User: The target is the ribosomal processing cysteine protease Prp from an Oscillospiraceae bacterium: MIKVTIFYQKKNSVSGFKIEGHSGYSEKGSDIVCSAVTTVAMTVVNGLTDVVGIRTKAKVCDGFLECIFPKKLSAEQEYGAKVLTDSMYLTLKNIEQQYKDYIVIIERRCSK
The starting design is a 76-residue minibinder: MFAFFDGEESEEFLIEILRNALETMEYILRNRGSRRYREFIRAAREALERGDFDLLGRVEAEAYFSFRRRRRRRRR

Structure prediction before any mutation:
Amino acid sequence: MIKVTIFYQKKNSVSGFKIEGHSGYSEKGSDIVCSAVTTVAMTVVNGLTDVVGIRTKAKVCDGFLECIFPKKLSAEQEYGAKVLTDSMYLTLKNIEQQYKDYIVIIERRCSK
Amino acid sequence: MFAFFDGEESEEFLIEILRNALETMEYILRNRGSRRYREFIRAAREALERGDFDLLGRVEAEAYFSFRRRRRRRRR
């Protein structure tokens, strides 16, 4: 199962996200579900850095993608990041709805 | 609407998501990154046309890493 974790710093302010694991959709490692999730996430990371101008901390390796935002963003950067992460969220929710046994989306909020 | 059909139509749904994401990523990076990075993205689109999803994932990861390494070196 692929686990998508979205981190929120306050209210609905995304501070980062993480994707880990394998879907189990195909045993041969031809994992179209994983490819779709990973490609969407990578496009968002590139949009954050090259369109919005945010210096993210990103780590990519086998079965793992993590993107952490800086603590301080300008108002313009916050808006651009929200547009990109909301779009990512909607796309990933559509994938989750179609592939419920293979992907789960988890939202982590700062409760304390 | 495509979510209403089973099997092969569900995979077509993912393929469309992949195609759109790769086109967007290629557009975002068209004037940025190295020639090698742009070639990796083109290879990823070709892998998608063949349905080689293992290759697709590897090419995407390598392309992203290559792009990030270059930008990190430019800090000074």
Where does it sit?

Model: On a mostly helical face. The binder's first helix lies across target residues I32, A36, T39, T43, I95 and Y99, while its third reaches M42, D50 and the strand bearing A58 and V60. All structures and binding effects here come from computer models, with nothing measured.

User: What does F13Y do?

Model: Predicted binding is essentially unchanged, so the starting design remains the incumbent. In the first helix, F13 rests against the target's N94, I95, Q98 and Y99. Tyrosine keeps only Q98, which suggests the other contacts are dispensable here.

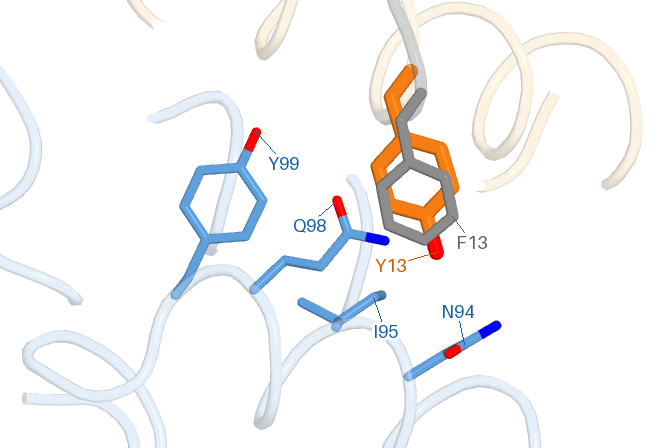
F13Y beside target N94, I95, Q98 and Y99, with the old side chain gray, the new one orange and target residues blue. These views use one predicted model apiece and draw its polar contacts as dashes; the text counts only contacts that most of the models share.

User: And M25F, further along that helix?

Model: The modelled interaction gets weaker, and the mutation is dropped. Methionine touches target M42 and T43. The ring meets V40, T43, V44, L84 and S87 in a shifted pose, while binder F13 and I17 lose contacts around T91 to I95. The bulk may cost more elsewhere than it gains locally.

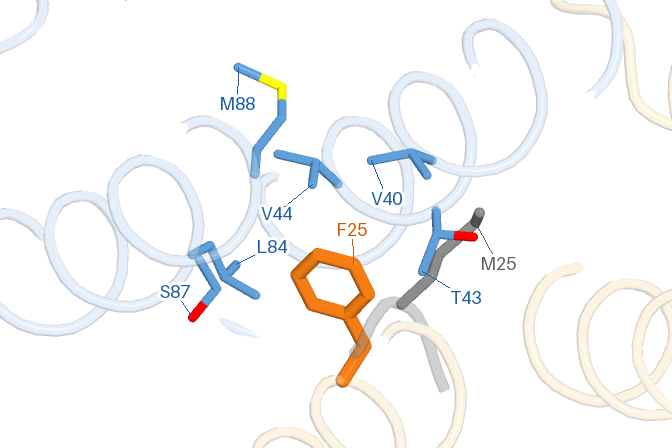
M25F near target V40, T43, V44, L84 and S87, with the old binder laid onto the new pose.

User: What about E11L+E60D+F67V?

Model: Predicted binding is far weaker, and the mutant has no reliable placement. In the incumbent, E11 touches target I32, E60 hydrogen-bonds to T39, and F67 lies against D50. Shorter side chains at 60 and 67 might fall short of their partners, but the effects cannot be separated.

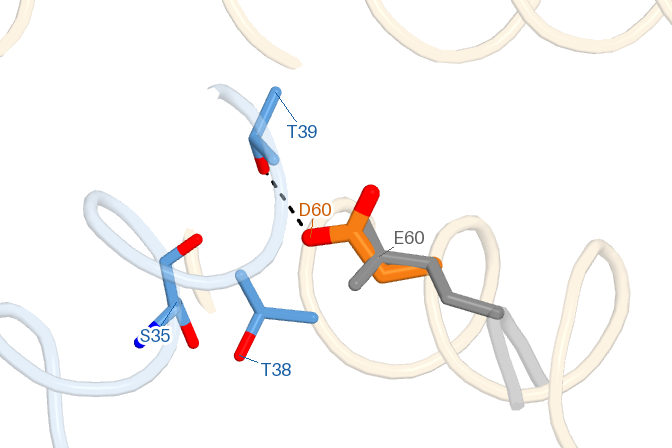
E60D with target S35, T38 and T39.

User: How does R32F fare?

Model: It strengthens the modelled interaction and becomes the incumbent. At the end of the first helix, arginine touches target D50, whereas phenylalanine reaches V51, V52 and E76. The pose shifts, bringing binder A21 to T91 and M25 to V44. The valines plausibly suit a nonpolar ring, though the repositioning may matter too.

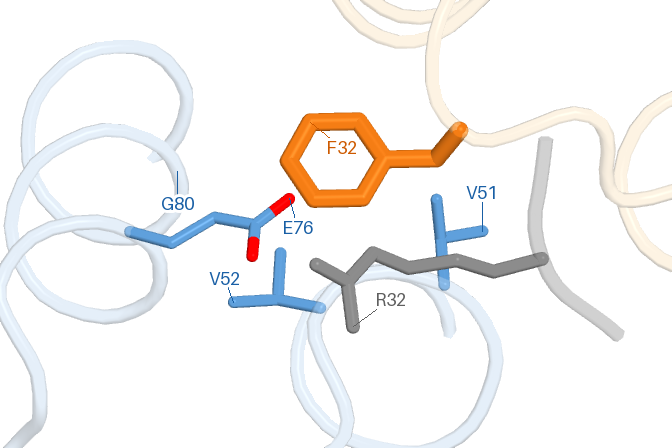
R32F near target V51, V52 and E76, with the old binder laid onto the new pose.

User: Next is D6G+Y64A.

Model: The modelled interaction gets much weaker, with no trustworthy pose. Loop residue D6 has no steady target contact. Y64, in the third helix, covers target M42, V45, A58 and V60 and hydrogen-bonds to the A58 backbone. Losing that ring and hydroxyl is the likelier cause, although the glycine could contribute.

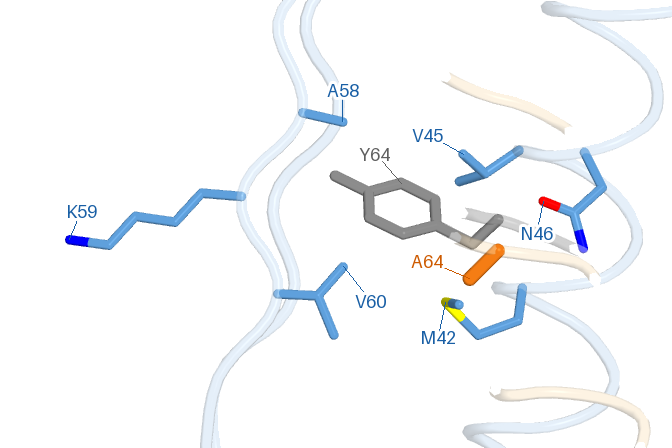
Y64A near target M42, V45, A58 and V60, with the mutant laid onto the earlier pose.

User: And A21F+Y37F?

Model: Predicted binding is stronger, so both mutations join R32F in the incumbent. A21 touches only target T91, while F21 spreads across V40, T43, V44, S87 and T91. In the second helix, F37 gives up the tyrosine's hydrogen bond to the T43 backbone, keeps N46, G47 and V51, and adds D50. Filling space at 21 is an appealing explanation, but neither mutation is tested alone.

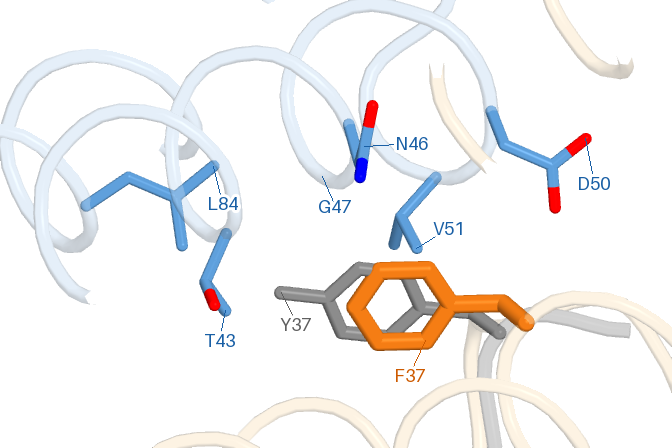
Y37F with target T43, N46, G47, D50 and V51.

User: What happens with R58A+E60A+R71Q?

Model: This mutant weakens the modelled interaction and is set aside. E60 in the third helix hydrogen-bonds to target T43 and N46, whereas alanine only touches T38. Position 58 has no steady contact either way, and Q71 gains a hydrogen bond to the T56 backbone. The missing glutamate bonds may explain the loss.

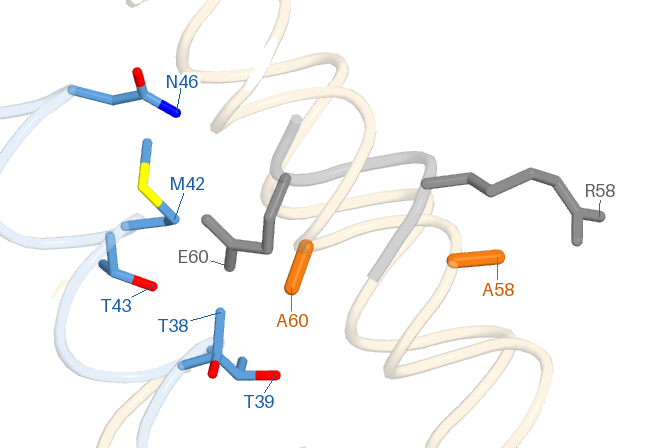
E60A and R58A with target T38, T39, M42, T43 and N46.

User: What about A44L+R71Q?

Model: Predicted binding is weaker, leaving the incumbent in place. Neither original residue has a steady target contact. L44 in the second helix grazes target T39 and T43, and Q71 in the tail brushes T56. Meanwhile binder E60 trades its hydrogen bonds with T43 for one with T39, perhaps a poor exchange.

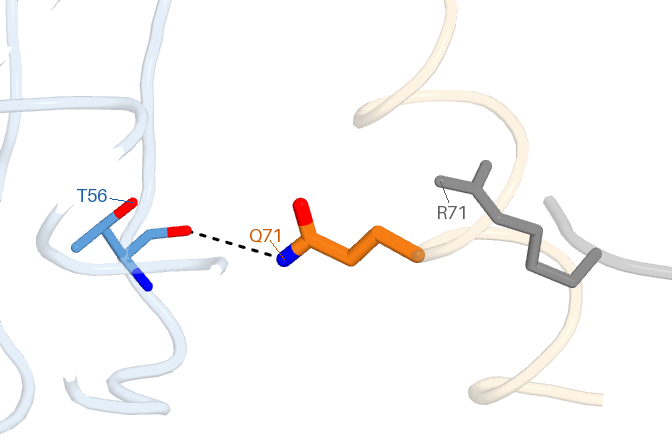
R71Q near target T56, with the old binder laid onto the new pose.

User: And I41L+R71Q?

Model: Here the modelled interaction gets far weaker. Either side chain at 41 only skims target T43, and Q71 comes loosely near T49, R55 and T56. Binder L29, F37 and F40 lose contact with L84, D50 and N46 respectively. The small changes at the mutated sites do not explain so large a drop.

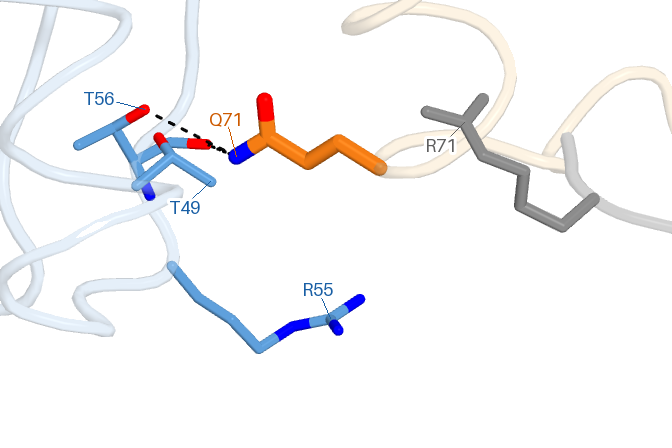
R71Q near target T49, R55 and T56, with the old binder laid onto the new pose.

User: How about L18Y+F32Y+F40H?

Model: Predicted binding is much weaker, and the binder's position becomes uncertain. In the incumbent, L18 sits against target A36 and T39, F32 now just grazes V51, and F40 in the second helix covers T43 and N46. All the replacements are more polar, and tyrosine may crowd position 18, but no single cause stands out.

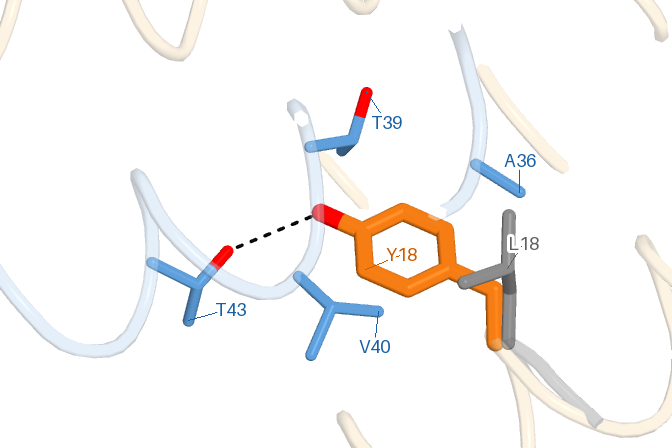
L18Y with target A36, T39, V40 and T43.

User: What does L14I+F67N do?

Model: The modelled interaction holds about level, and the incumbent stays. In the first helix, isoleucine keeps the leucine's contacts with target I32, A36 and Y99 but loses V33 and I95. In the third, asparagine loses N46, keeps D50 and hydrogen-bonds to T49. Both appear tolerated, unless their effects cancel.

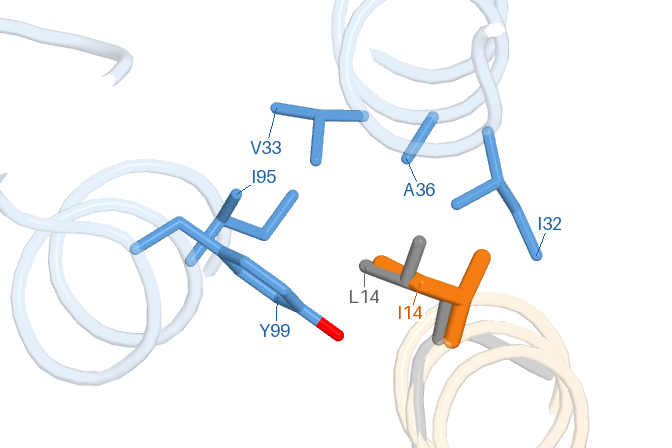
L14I among target I32, V33, A36, I95 and Y99.

User: And L56M+F67L?

Model: Predicted binding becomes far weaker. Third-helix position 56 touches target T39 either way, while L67 keeps N46 but loses D50. Binder F37 also leaves D50, and E60 loses its bond to the T43 backbone. Since the N67 mutant holds level, a missing ring alone seems an insufficient explanation; leucine may suit this polar edge poorly, or M56 may be responsible.

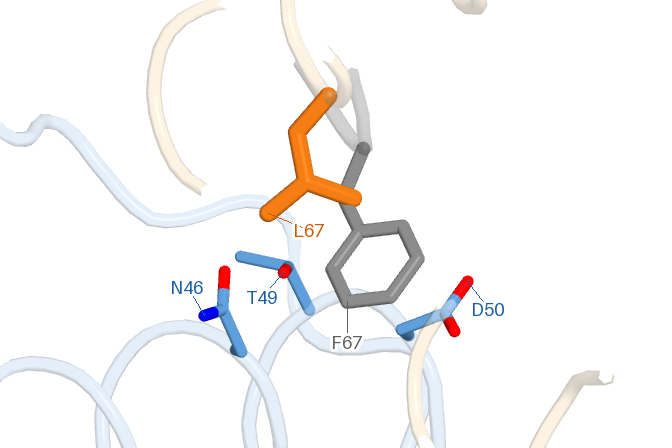
F67L with target N46, T49 and D50.

User: What about S10R+F21E?

Model: The modelled interaction gets much weaker, and no dependable pose emerges. S10, early in the first helix, hydrogen-bonds to target Y25 and Y99, where arginine may be too bulky. Glutamate at 21 would put a charge against V40 and V44 in place of the ring, which is probably costly. Either could be to blame.

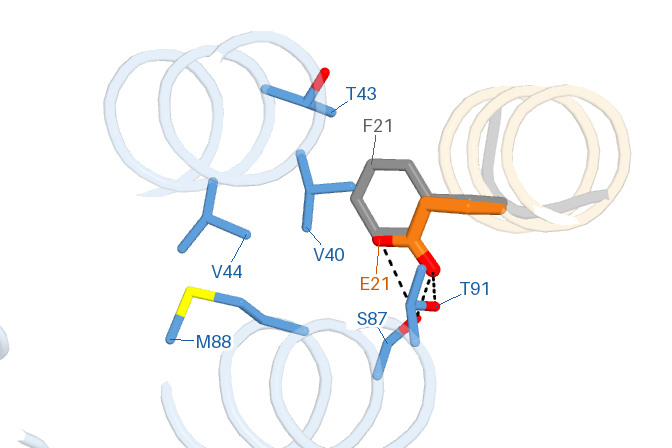
F21E with target V40, T43, V44, S87 and T91.

User: How does L29A+A44L+G57Q fare?

Model: Predicted binding is stronger, and this mutant becomes the incumbent. A29 gives up the leucine's contacts with target V51 and L84, though binder I28 picks up V51. L44 now rests on T43. Where G57 in the third helix has no steady contact, glutamine lies along S35 and T38 and hydrogen-bonds to T39 and the S35 backbone. That polar fit may drive the gain, but it is not isolated. A44L also appears in a weaker mutant, so its own value is unclear.

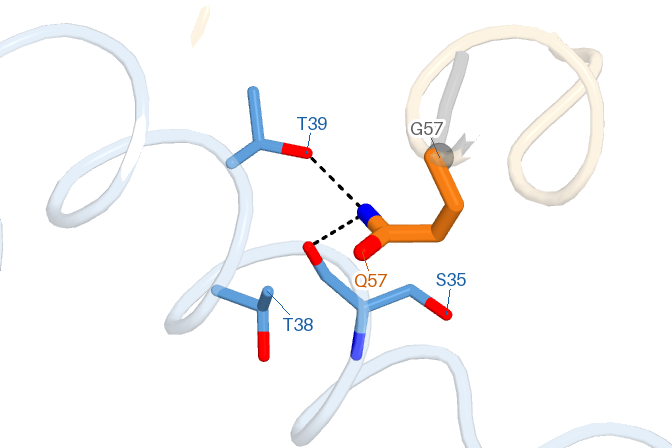
G57Q with target S35, T38 and T39.

User: And S10D+M25V+R68L?

Model: These make the modelled interaction far weaker and are discarded. D10 hydrogen-bonds to target Y25 and Y99, and V25 retains the methionine's contacts with T43 and L84. L68, however, loses the arginine's bond from the third helix to the T56 backbone, and the pose shifts. That bond also disappears in L14I+F67N without a net penalty, so it is unlikely to be the whole story.

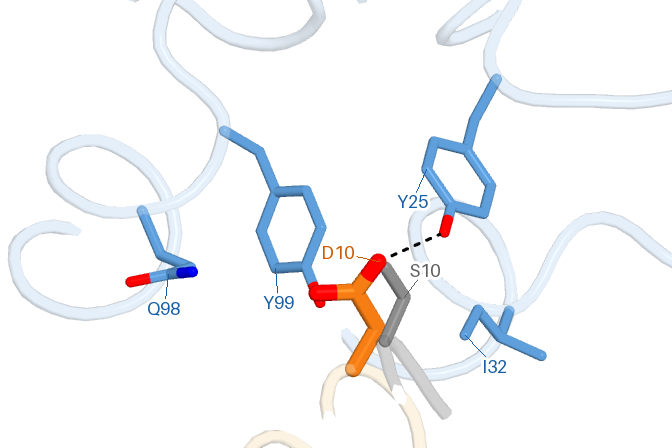
S10D with target Y25, I32, Q98 and Y99.

User: What about L14Y+L18I+Y64I?

Model: Predicted binding is much weaker, so the incumbent stands. In a shifted pose, Y14 hydrogen-bonds to target S35 but abandons I32, V33, I95 and Y99. I18 makes only glancing contacts around A36. I64 keeps M42 but loses V45, V60 and the bond to A58. Two hydrophobic patches lose cover together, which plausibly accounts for the drop.

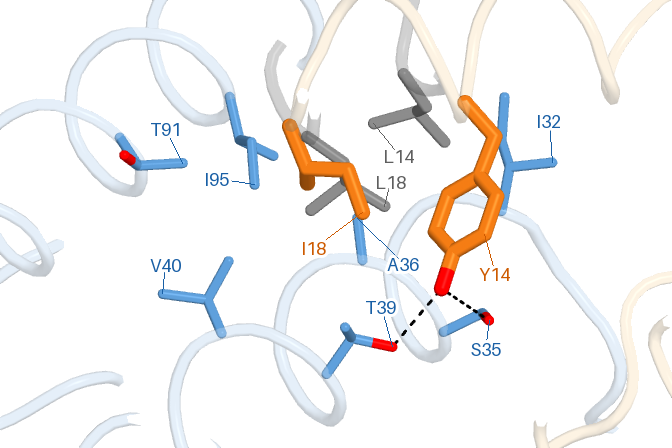
L14Y and L18I near target I32, S35, A36, T39 and I95.

User: Which design is best overall?

Model: The one carrying A21F+L29A+R32F+Y37F+A44L+G57Q, with a confidently modelled interface and far stronger predicted binding than the start: MFAFFDGEESEEFLIEILRNFLETMEYIARNFGSRRFREFIRALREALERGDFDLLQRVEAEAYFSFRRRRRRRRR

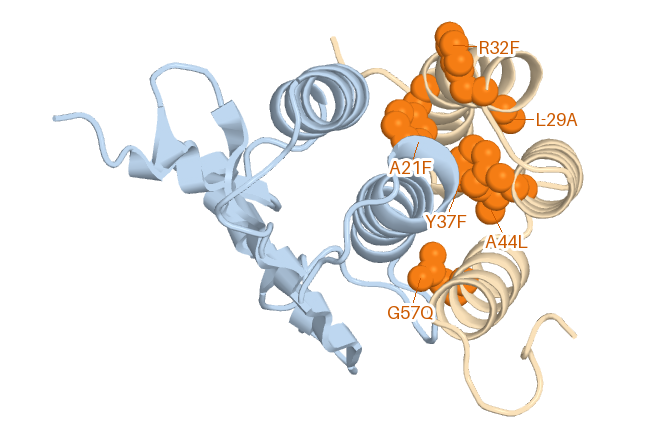
The final complex, with the target pale blue, the binder pale orange and side chains that differ from the start as orange spheres.

User: So what does this target want from a binder?

Model: The predictions favor hydrophobic anchors with polar groups between them. Binder position 14 suits leucine, or perhaps isoleucine, against target I32, A36 and Y99, with L18 alongside. F21 covers V40, V44 and T91, F37 lies by G47 and V51, and Y64 spans M42, V45 and V60 while bonding to the A58 backbone. Between these, Q57 and E60 offer side chains long enough to hydrogen-bond with the target's S35, T39 and T43. R32F helps when introduced, although its ring has no steady contact in the final model.

The predictions disfavor an aromatic ring at 25. They also lean against a charge at 21, tyrosine at 14 or 18, shorter side chains at 60 or 64, and R71Q, but those warnings are less certain because each comes only from combined mutations.